Scientist: The target is a CMP/dCMP-type deaminase domain-containing protein from Actinomycetota: MPELTEQDHRLLRRAVSVSAEARSNGNMPFGAILADPTGKILLEAENTGVTEANTLFHAETNLMHVAVSSLSLEQIANATLYTSCEPCAMCSGTMYWGGINRMVYAMGEDDLLELTGLHPDNPTMTGVGCRTILNSGQRQIDVSGPHIINEASAVHEGYWTDPAFQYHLSEGQ

The starting design is a 72-residue minibinder: SLSEAEKDELRLKEIYRLVAELPQIDDLKELKRTVEKARELLDKINMSNIYVHAARRVIKEYEEEVAEREAQ

Here is the predicted structure of the unmutated complex.
């Protein structure tokens, strides 16, 4: 597996920091950023599902929604998406349709599932990995991950087992 | 006359025009002025949505860059 550049490491850690901020804001701890080839940040987004009462408002989906509305197709095509956790099938679809050619993720879905268990606010789709979605299209998308960062899993500590953080999305609809 | 929501839409549009410039600005004085202008518009925004949240994050990121470079 190709090594990440120093720029990639810095930006991936920023995405993880965004996931911590999402938790402190009362949302599930997921964060994502979009950066240009020089490492300048174009956009950042966090999960807003609890605070906006919308199960679709994942970090990556929020990010791509804003990106396609505010950036050119060329900017998106040349950018890299960094995310704190492997994207689900929905988020993978938004990256494909939004025109991403490269993405990097920290925590893999298997490791996330070990932290969450069967959780009503995070009903994982274990049979469909992000590469299945992203590699089934008409263009090549470079997917890099998982990349082990202790902070990426640490931000989830205590979140999925605490009753204060549960039930919001599964019954708030 | 414009409603408060229509004013916020115009402010958000201008914010995103400024935000799109930020990655391309090398001159510290110009960067600071552009980021401050974006922040002034953001402070007047009353709506809350994913576009406002994303703008706030990018503006904060570049405010921190300005602060770091001014401290050097």
């Amino acid at each position: 597996m190709p090594e990440l550049t120093e720029q990639d490491h810095r930006l991936l850690r920023r995405a993880v920091s965004v996931s911590a901020e999402a938790r402190s804001n009362g949302n599930m701890p997921f964060g994502a950023i979009l950066a240009d080839p020089t490492g300048k940040i174009l956009l950042e987004a966090e999960n807003t599902g609890v605070t906006e009462a919308n199960t679709l408002f994942h970090a990556e989906t929020n990010l791509m929604h804003v990106a396609v509305s505010s950036l050119s197709l060329e900017q998106i095509a040349n950018a890299t998406l960094y995310t704190s956790c492997e994207p689900c099938a929905m988020c993978s679809g938004t990256m494909y349709w939004g025109g991403i050619n490269r993405m990097v993720y920290a925590m893999g879905e298997d490791d996330l599932l070990e932290l969450t268990g069967l959780h009503p606010d995070n009903p994982t789709m274990t049979g469909v990995g992000c590469r299945t979605i992203l590699n089934s299209g008409q263009r090549q998308i470079d997917v890099s991950g998982p990349h082990i960062i202790n902070e990426a899993s640490a931000v989830h500590e205590g979140y999925w087992t605490d009753p204060a953080f549960q039930y919001h999305l599964s019954e708030g609809q | 006359s414009l409603s408060e929501a229509e004013k916020d839409e115009l402010r958000l549009k201008e914010i995103y025009r400024l935000v799109a410039e930020l990655p391309q600005i090398d001159d510290l004085k110009e960067l600071k002025r552009t980021v401050e202008k974006a922040r002034e518009l953001l402070d007047k925004i009353n709506m809350s949505n994913i576009y406002v949240h994303a703008a706030r994050r990018v503006i904060k990121e570049y405010e921190e860059e300005v602060a770091e470079r001014e401290a050097q």

Where does it sit?

Colleague: Its first and third helices cover a target strand, Leu42 to Glu46, and a target helix bearing Val66 and Ser70. The target's charged Arg14, Glu21, Lys40 and Glu52 lie around them. Every structure and binding outcome here is predicted, not measured.

Scientist: What does the substitution R57M do?

Colleague: Binder Arg57, in the third helix, forms salt bridges with target Glu21, Glu44 and Glu46, but lies near the positive Arg14. With methionine, computed binding goes up, and this candidate becomes the template for further substitutions. Met57 rests against target Val18, Glu44, Ala45 and Glu46. Binder His53 switches its hydrogen bond from target Glu52 to Glu46, and binder Tyr51 loses its bond to target His65. Nonpolar packing and less repulsion may outweigh the lost bridges.

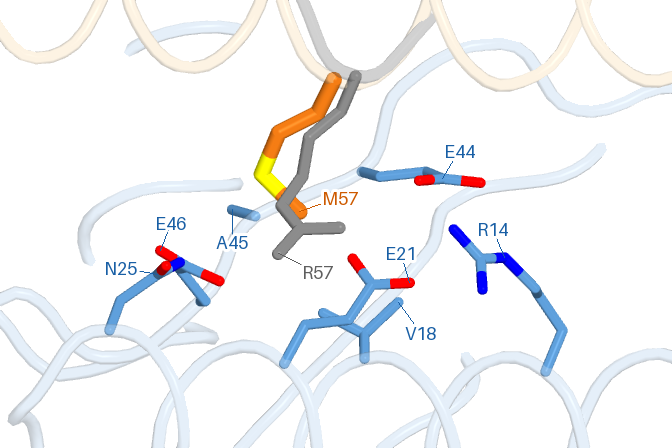
R57M, with the old side chain gray, the new one orange, and target residues including Arg14, Val18 and Glu44 blue. In every panel, a dashed line is a polar contact in that particular model; a bond that most other predictions lack is treated as absent in the text.

Scientist: And A20I, in the first helix?

Colleague: Binder Ala20 has no lasting contact with the target. The candidate comes out ahead in the prediction and is the new template. Ile20 reaches target Ser70 and Leu71, probably filling space that a methyl group leaves empty.

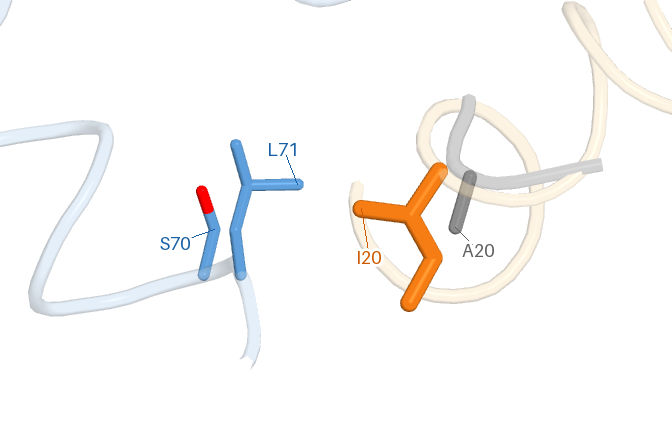
A20I beside target Ser70 and Leu71.

Scientist: What about P23K/N49E?

Colleague: Binder Pro23, in the first helix, lies against target Lys40 and Leu42, while Asn49, in a binder loop, has no regular partner. Computed binding goes down sharply. The binder cannot be placed reliably, so there are no new contacts to read. Lysine might be repelled by target Lys40, but this pair cannot tell us which substitution is responsible.

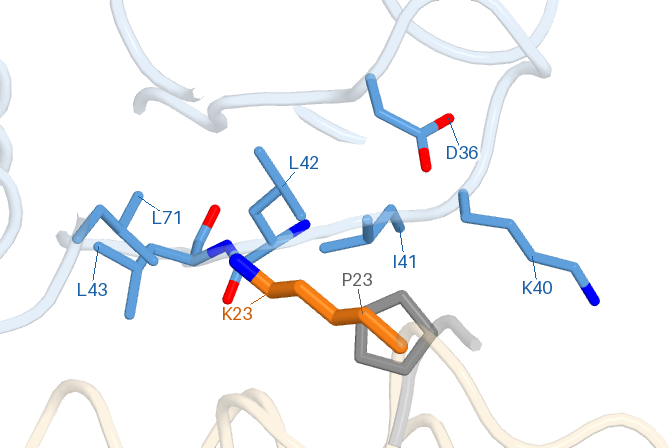
P23K laid onto the template's pose, near target Lys40, Ile41 and Leu42.

Scientist: How does S48T fare?

Colleague: Ser48, in the binder loop, only grazes target Glu52. This candidate falls far behind in the prediction. Thr48 grazes the same residue, and binder Tyr51 gains packing and a hydrogen bond with target Ser69. These contacts do not explain the drop.

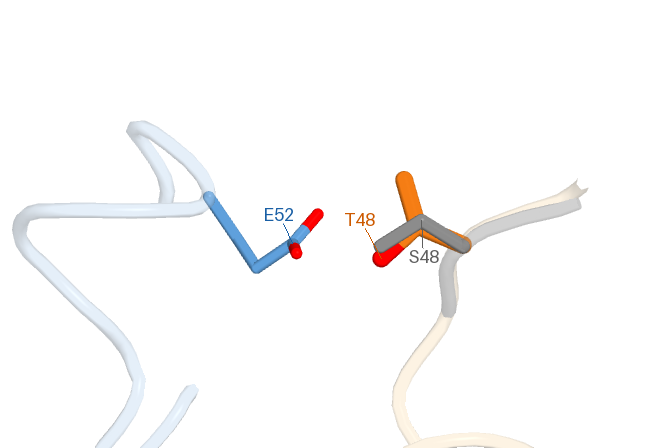
S48T next to target Glu52.

Scientist: What happens with S48R/H53R?

Colleague: In the template, binder Ser48 brushes target Glu52, and binder His53, in the third helix, brushes target Thr48. Computed binding goes down a long way, and no dependable pose emerges. Two long arginines may be hard to accommodate despite the nearby acidic groups, though their effects cannot be separated.

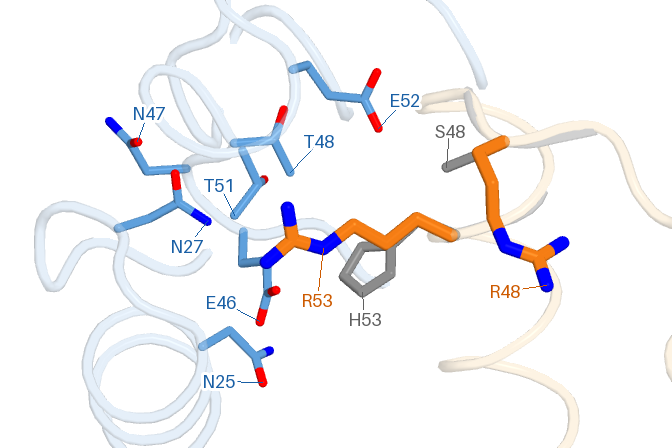
S48R/H53R laid onto the template's pose, near target Glu46, Thr48 and Glu52.

Scientist: And M57R/E61Y?

Colleague: Binder Met57 now touches target Val18, Glu44 and Ala45. One turn along, binder Glu61 forms a salt bridge with target Arg14 and touches Ile41, but sits near the target's negative Glu44. The pair comes out ahead in the prediction and becomes the template.

The restored Arg57 bridges to target Glu21, Glu44 and Glu46 and touches Val18, while Tyr61 lies against target Arg14 and Ile41. Binder Glu65 loses its salt bridge to target Lys40. Tyrosine plausibly supplies a broad packing surface while removing repulsion from Glu44. Since methionine is favored over arginine in the starting design, the preference at 57 may depend on its neighbors, but no candidate isolates E61Y.

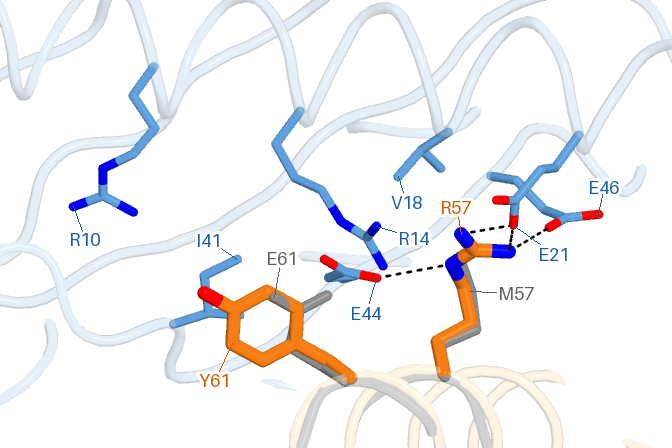
M57R/E61Y among target Arg14, Glu21, Ile41, Glu44 and Glu46.

Scientist: What comes of Y16F/I20V?

Colleague: In the binder's first helix, Tyr16 leans on target Val66 and Ser70, and Ile20 on target Ser70 and Leu71. Computed binding holds about level, so the template stays. Phe16 and Val20 keep the same partners, suggesting that the tyrosine hydroxyl and isoleucine's extra carbon are dispensable.

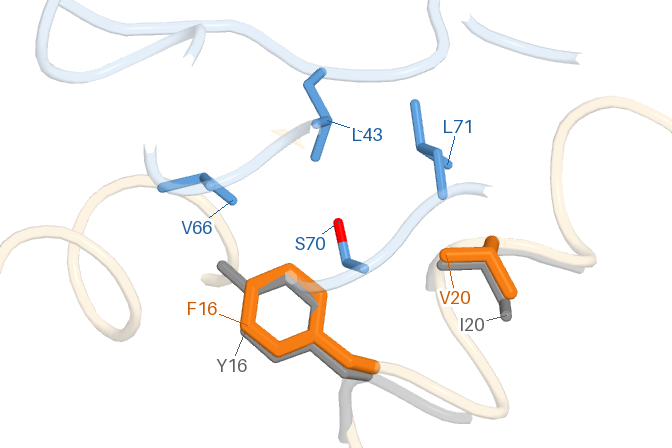
Y16F/I20V with target Leu43, Val66, Ser70 and Leu71.

Scientist: How about Y51S?

Colleague: Binder Tyr51, early in the third helix, rests on target Val66. The candidate comes out behind in the prediction. Ser51 scarcely reaches that valine, so the likely cost is the nonpolar cover that the ring provides.

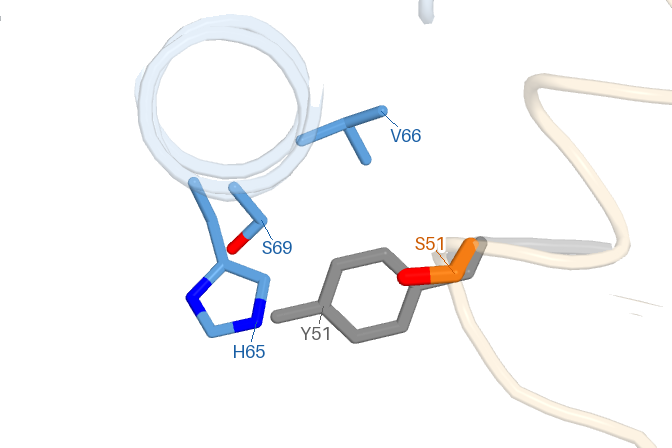
Y51S near target His65, Val66 and Ser69.

Scientist: What does A54W do?

Colleague: Binder Ala54, a turn further on, also meets target Val66. With tryptophan, computed binding goes down steeply, and the binder's placement is uncertain. Alanine already reaches the target here, so there is probably too little room for a double ring.

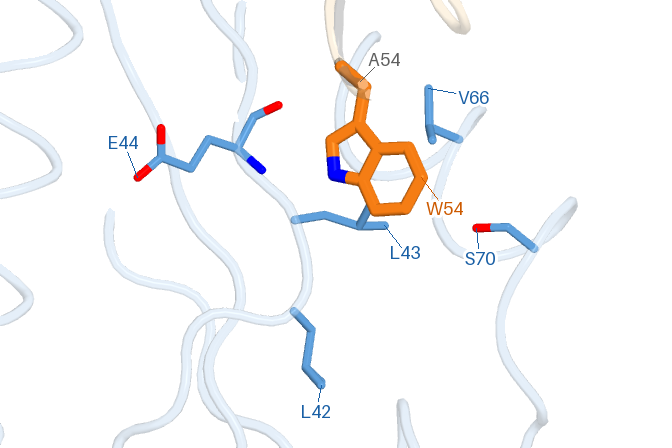
A54W laid onto the template's pose, near target Leu43, Glu44 and Val66.

Scientist: And Y16N/Y62E?

Colleague: Binder Tyr16 covers target Val66 and Ser70, while Tyr62, in the binder's third helix, hydrogen-bonds to the backbone of target Ile41. The prediction puts this pair far behind. Neither replacement keeps a stable contact, although binder Tyr51 picks up target Ser69 and binder Lys60 bridges to target Glu21. The lost ring packing, the lost backbone bond or both could be responsible.

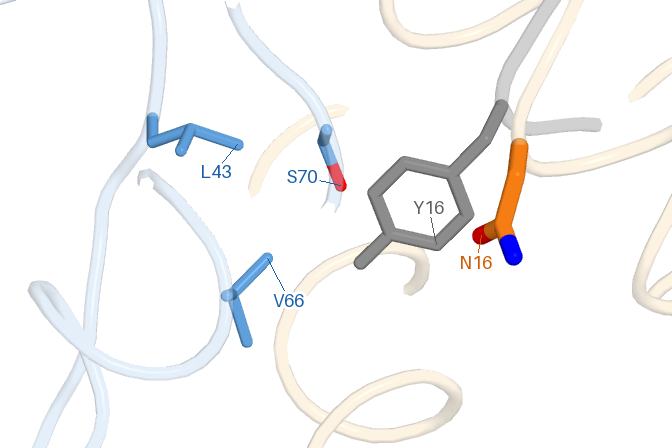
Y16N with target Leu43, Val66 and Ser70.

Scientist: What about P23K by itself?

Colleague: Binder Pro23 still sits against target Lys40 and Leu42. Computed binding goes far down, with no trustworthy pose. Lysine is therefore enough to hurt this template without N49E, perhaps through charge repulsion or the loss of proline's compact shape.

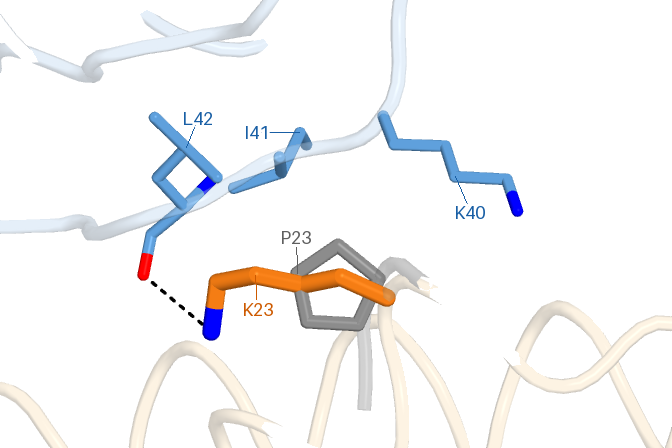
P23K beside target Lys40, Ile41 and Leu42.

Scientist: Where does Y16E land?

Colleague: It replaces the binder ring lying on target Val66 and Ser70, and it comes out far behind in the prediction. Glu16 finds no consistent partner, and binder Ile20 loses touch with target Leu71. Taken with the phenylalanine and asparagine candidates, this suggests that the patch suits an aromatic ring better than a smaller polar or charged group.

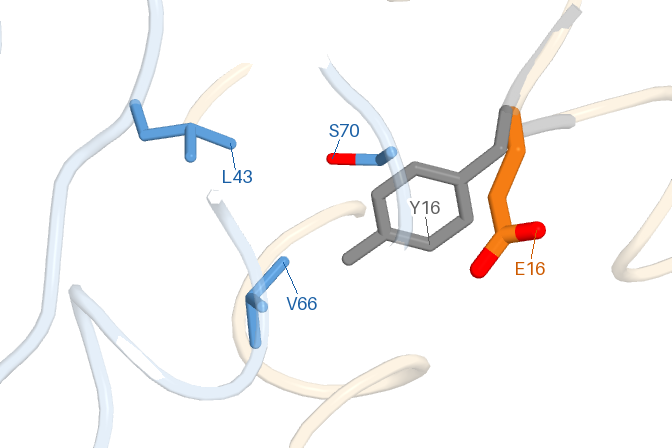
Y16E near target Leu43, Val66 and Ser70.

Scientist: What happens with I50V/H53N?

Colleague: Binder Ile50, in the third helix, nestles among target Phe57, Asn62, His65 and Val66, and in this template binder His53 hydrogen-bonds to target Glu52. Computed binding is essentially unchanged, and the template is kept. Val50 retains target Asn62 and Val66, Asn53 only skims Glu52, and binder Tyr51 gains packing and a hydrogen bond with target Ser69. Either the lost contacts matter little, or the new ones may offset them.

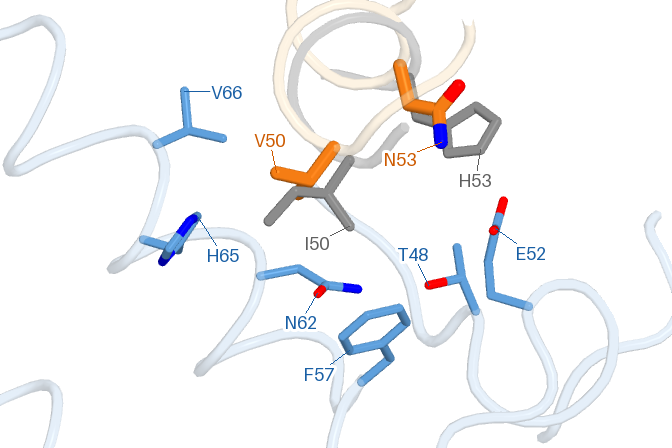
I50V/H53N with target Glu52, Phe57, Asn62, His65 and Val66.

Scientist: And I50F/Y62W?

Colleague: Binder Ile50 occupies that same cluster, and binder Tyr62 bonds to the backbone of target Ile41. Computed binding goes down heavily, leaving no reliable arrangement to inspect. Phenylalanine may crowd the cluster, and tryptophan lacks tyrosine's hydroxyl, but neither can be singled out.

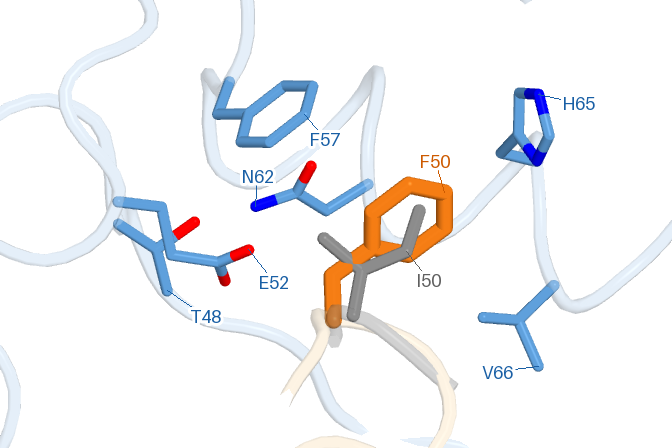
I50F among target Phe57, Asn62, His65 and Val66.

Scientist: How does P23L fare?

Colleague: It replaces the binder proline that touches target Lys40 and Leu42. The candidate ends up far behind in the prediction. Leu23 still touches Leu42 and makes a backbone hydrogen bond to Lys40, but binder Ile20 loses target Leu71. Since lysine and leucine both do poorly, charge alone is an unlikely explanation. Proline's compact, rigid ring may help seat the first helix.

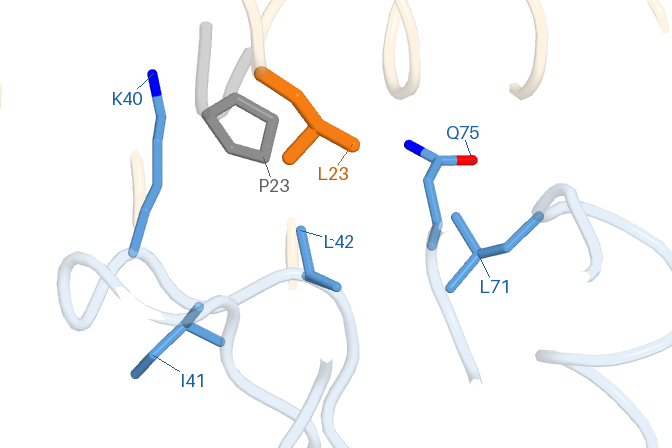
P23L with target Lys40, Leu42 and Leu71.

Scientist: Which design is best overall?

Colleague: The one carrying A20I/E61Y, with position 57 back to arginine. It comes out far ahead of the start in the prediction, with a confidently modelled interface. Its sequence is: SLSEAEKDELRLKEIYRLVIELPQIDDLKELKRTVEKARELLDKINMSNIYVHAARRVIKYYEEEVAEREAQ

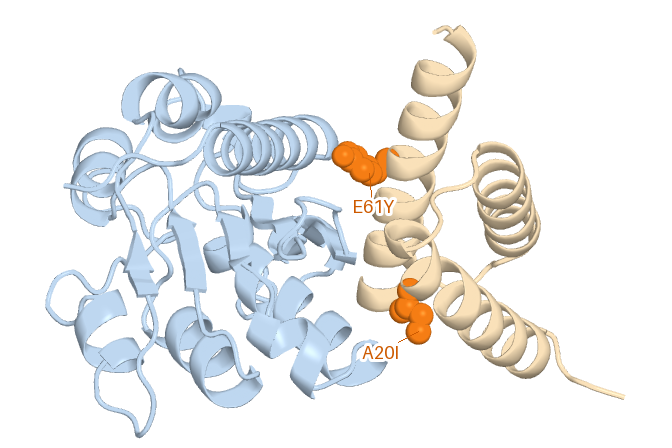
The final complex, with the target pale blue, the binder pale orange, and the side chains from A20I/E61Y as orange spheres.

Scientist: So what does this target want from a binder?

Colleague: The predictions favor closely fitted nonpolar cover around target Val66, Ser70 and Leu71. On the binder, that means aromatic rings at 16 and 51, isoleucine or valine at 20 and 50, and a small alanine at 54. Along the target's strand and adjoining loop, they favor binder Pro23 and the pairing of Arg57 with Tyr61, arginine facing the target's glutamates and tyrosine its Arg14 and Ile41. The best design also keeps Tyr62 bonded to the target backbone, though no candidate changes it alone, and the untested Val58 against target Leu43.

They argue against glutamate at 16, serine at 51, tryptophan at 54, lysine or leucine at 23, and even threonine at 48. The bulkier pairs at 48 and 53, and at 50 and 62, are also disfavored. Extra size appears useful where it closes a gap, as at 20, and costly where the surfaces already meet closely, as at 54.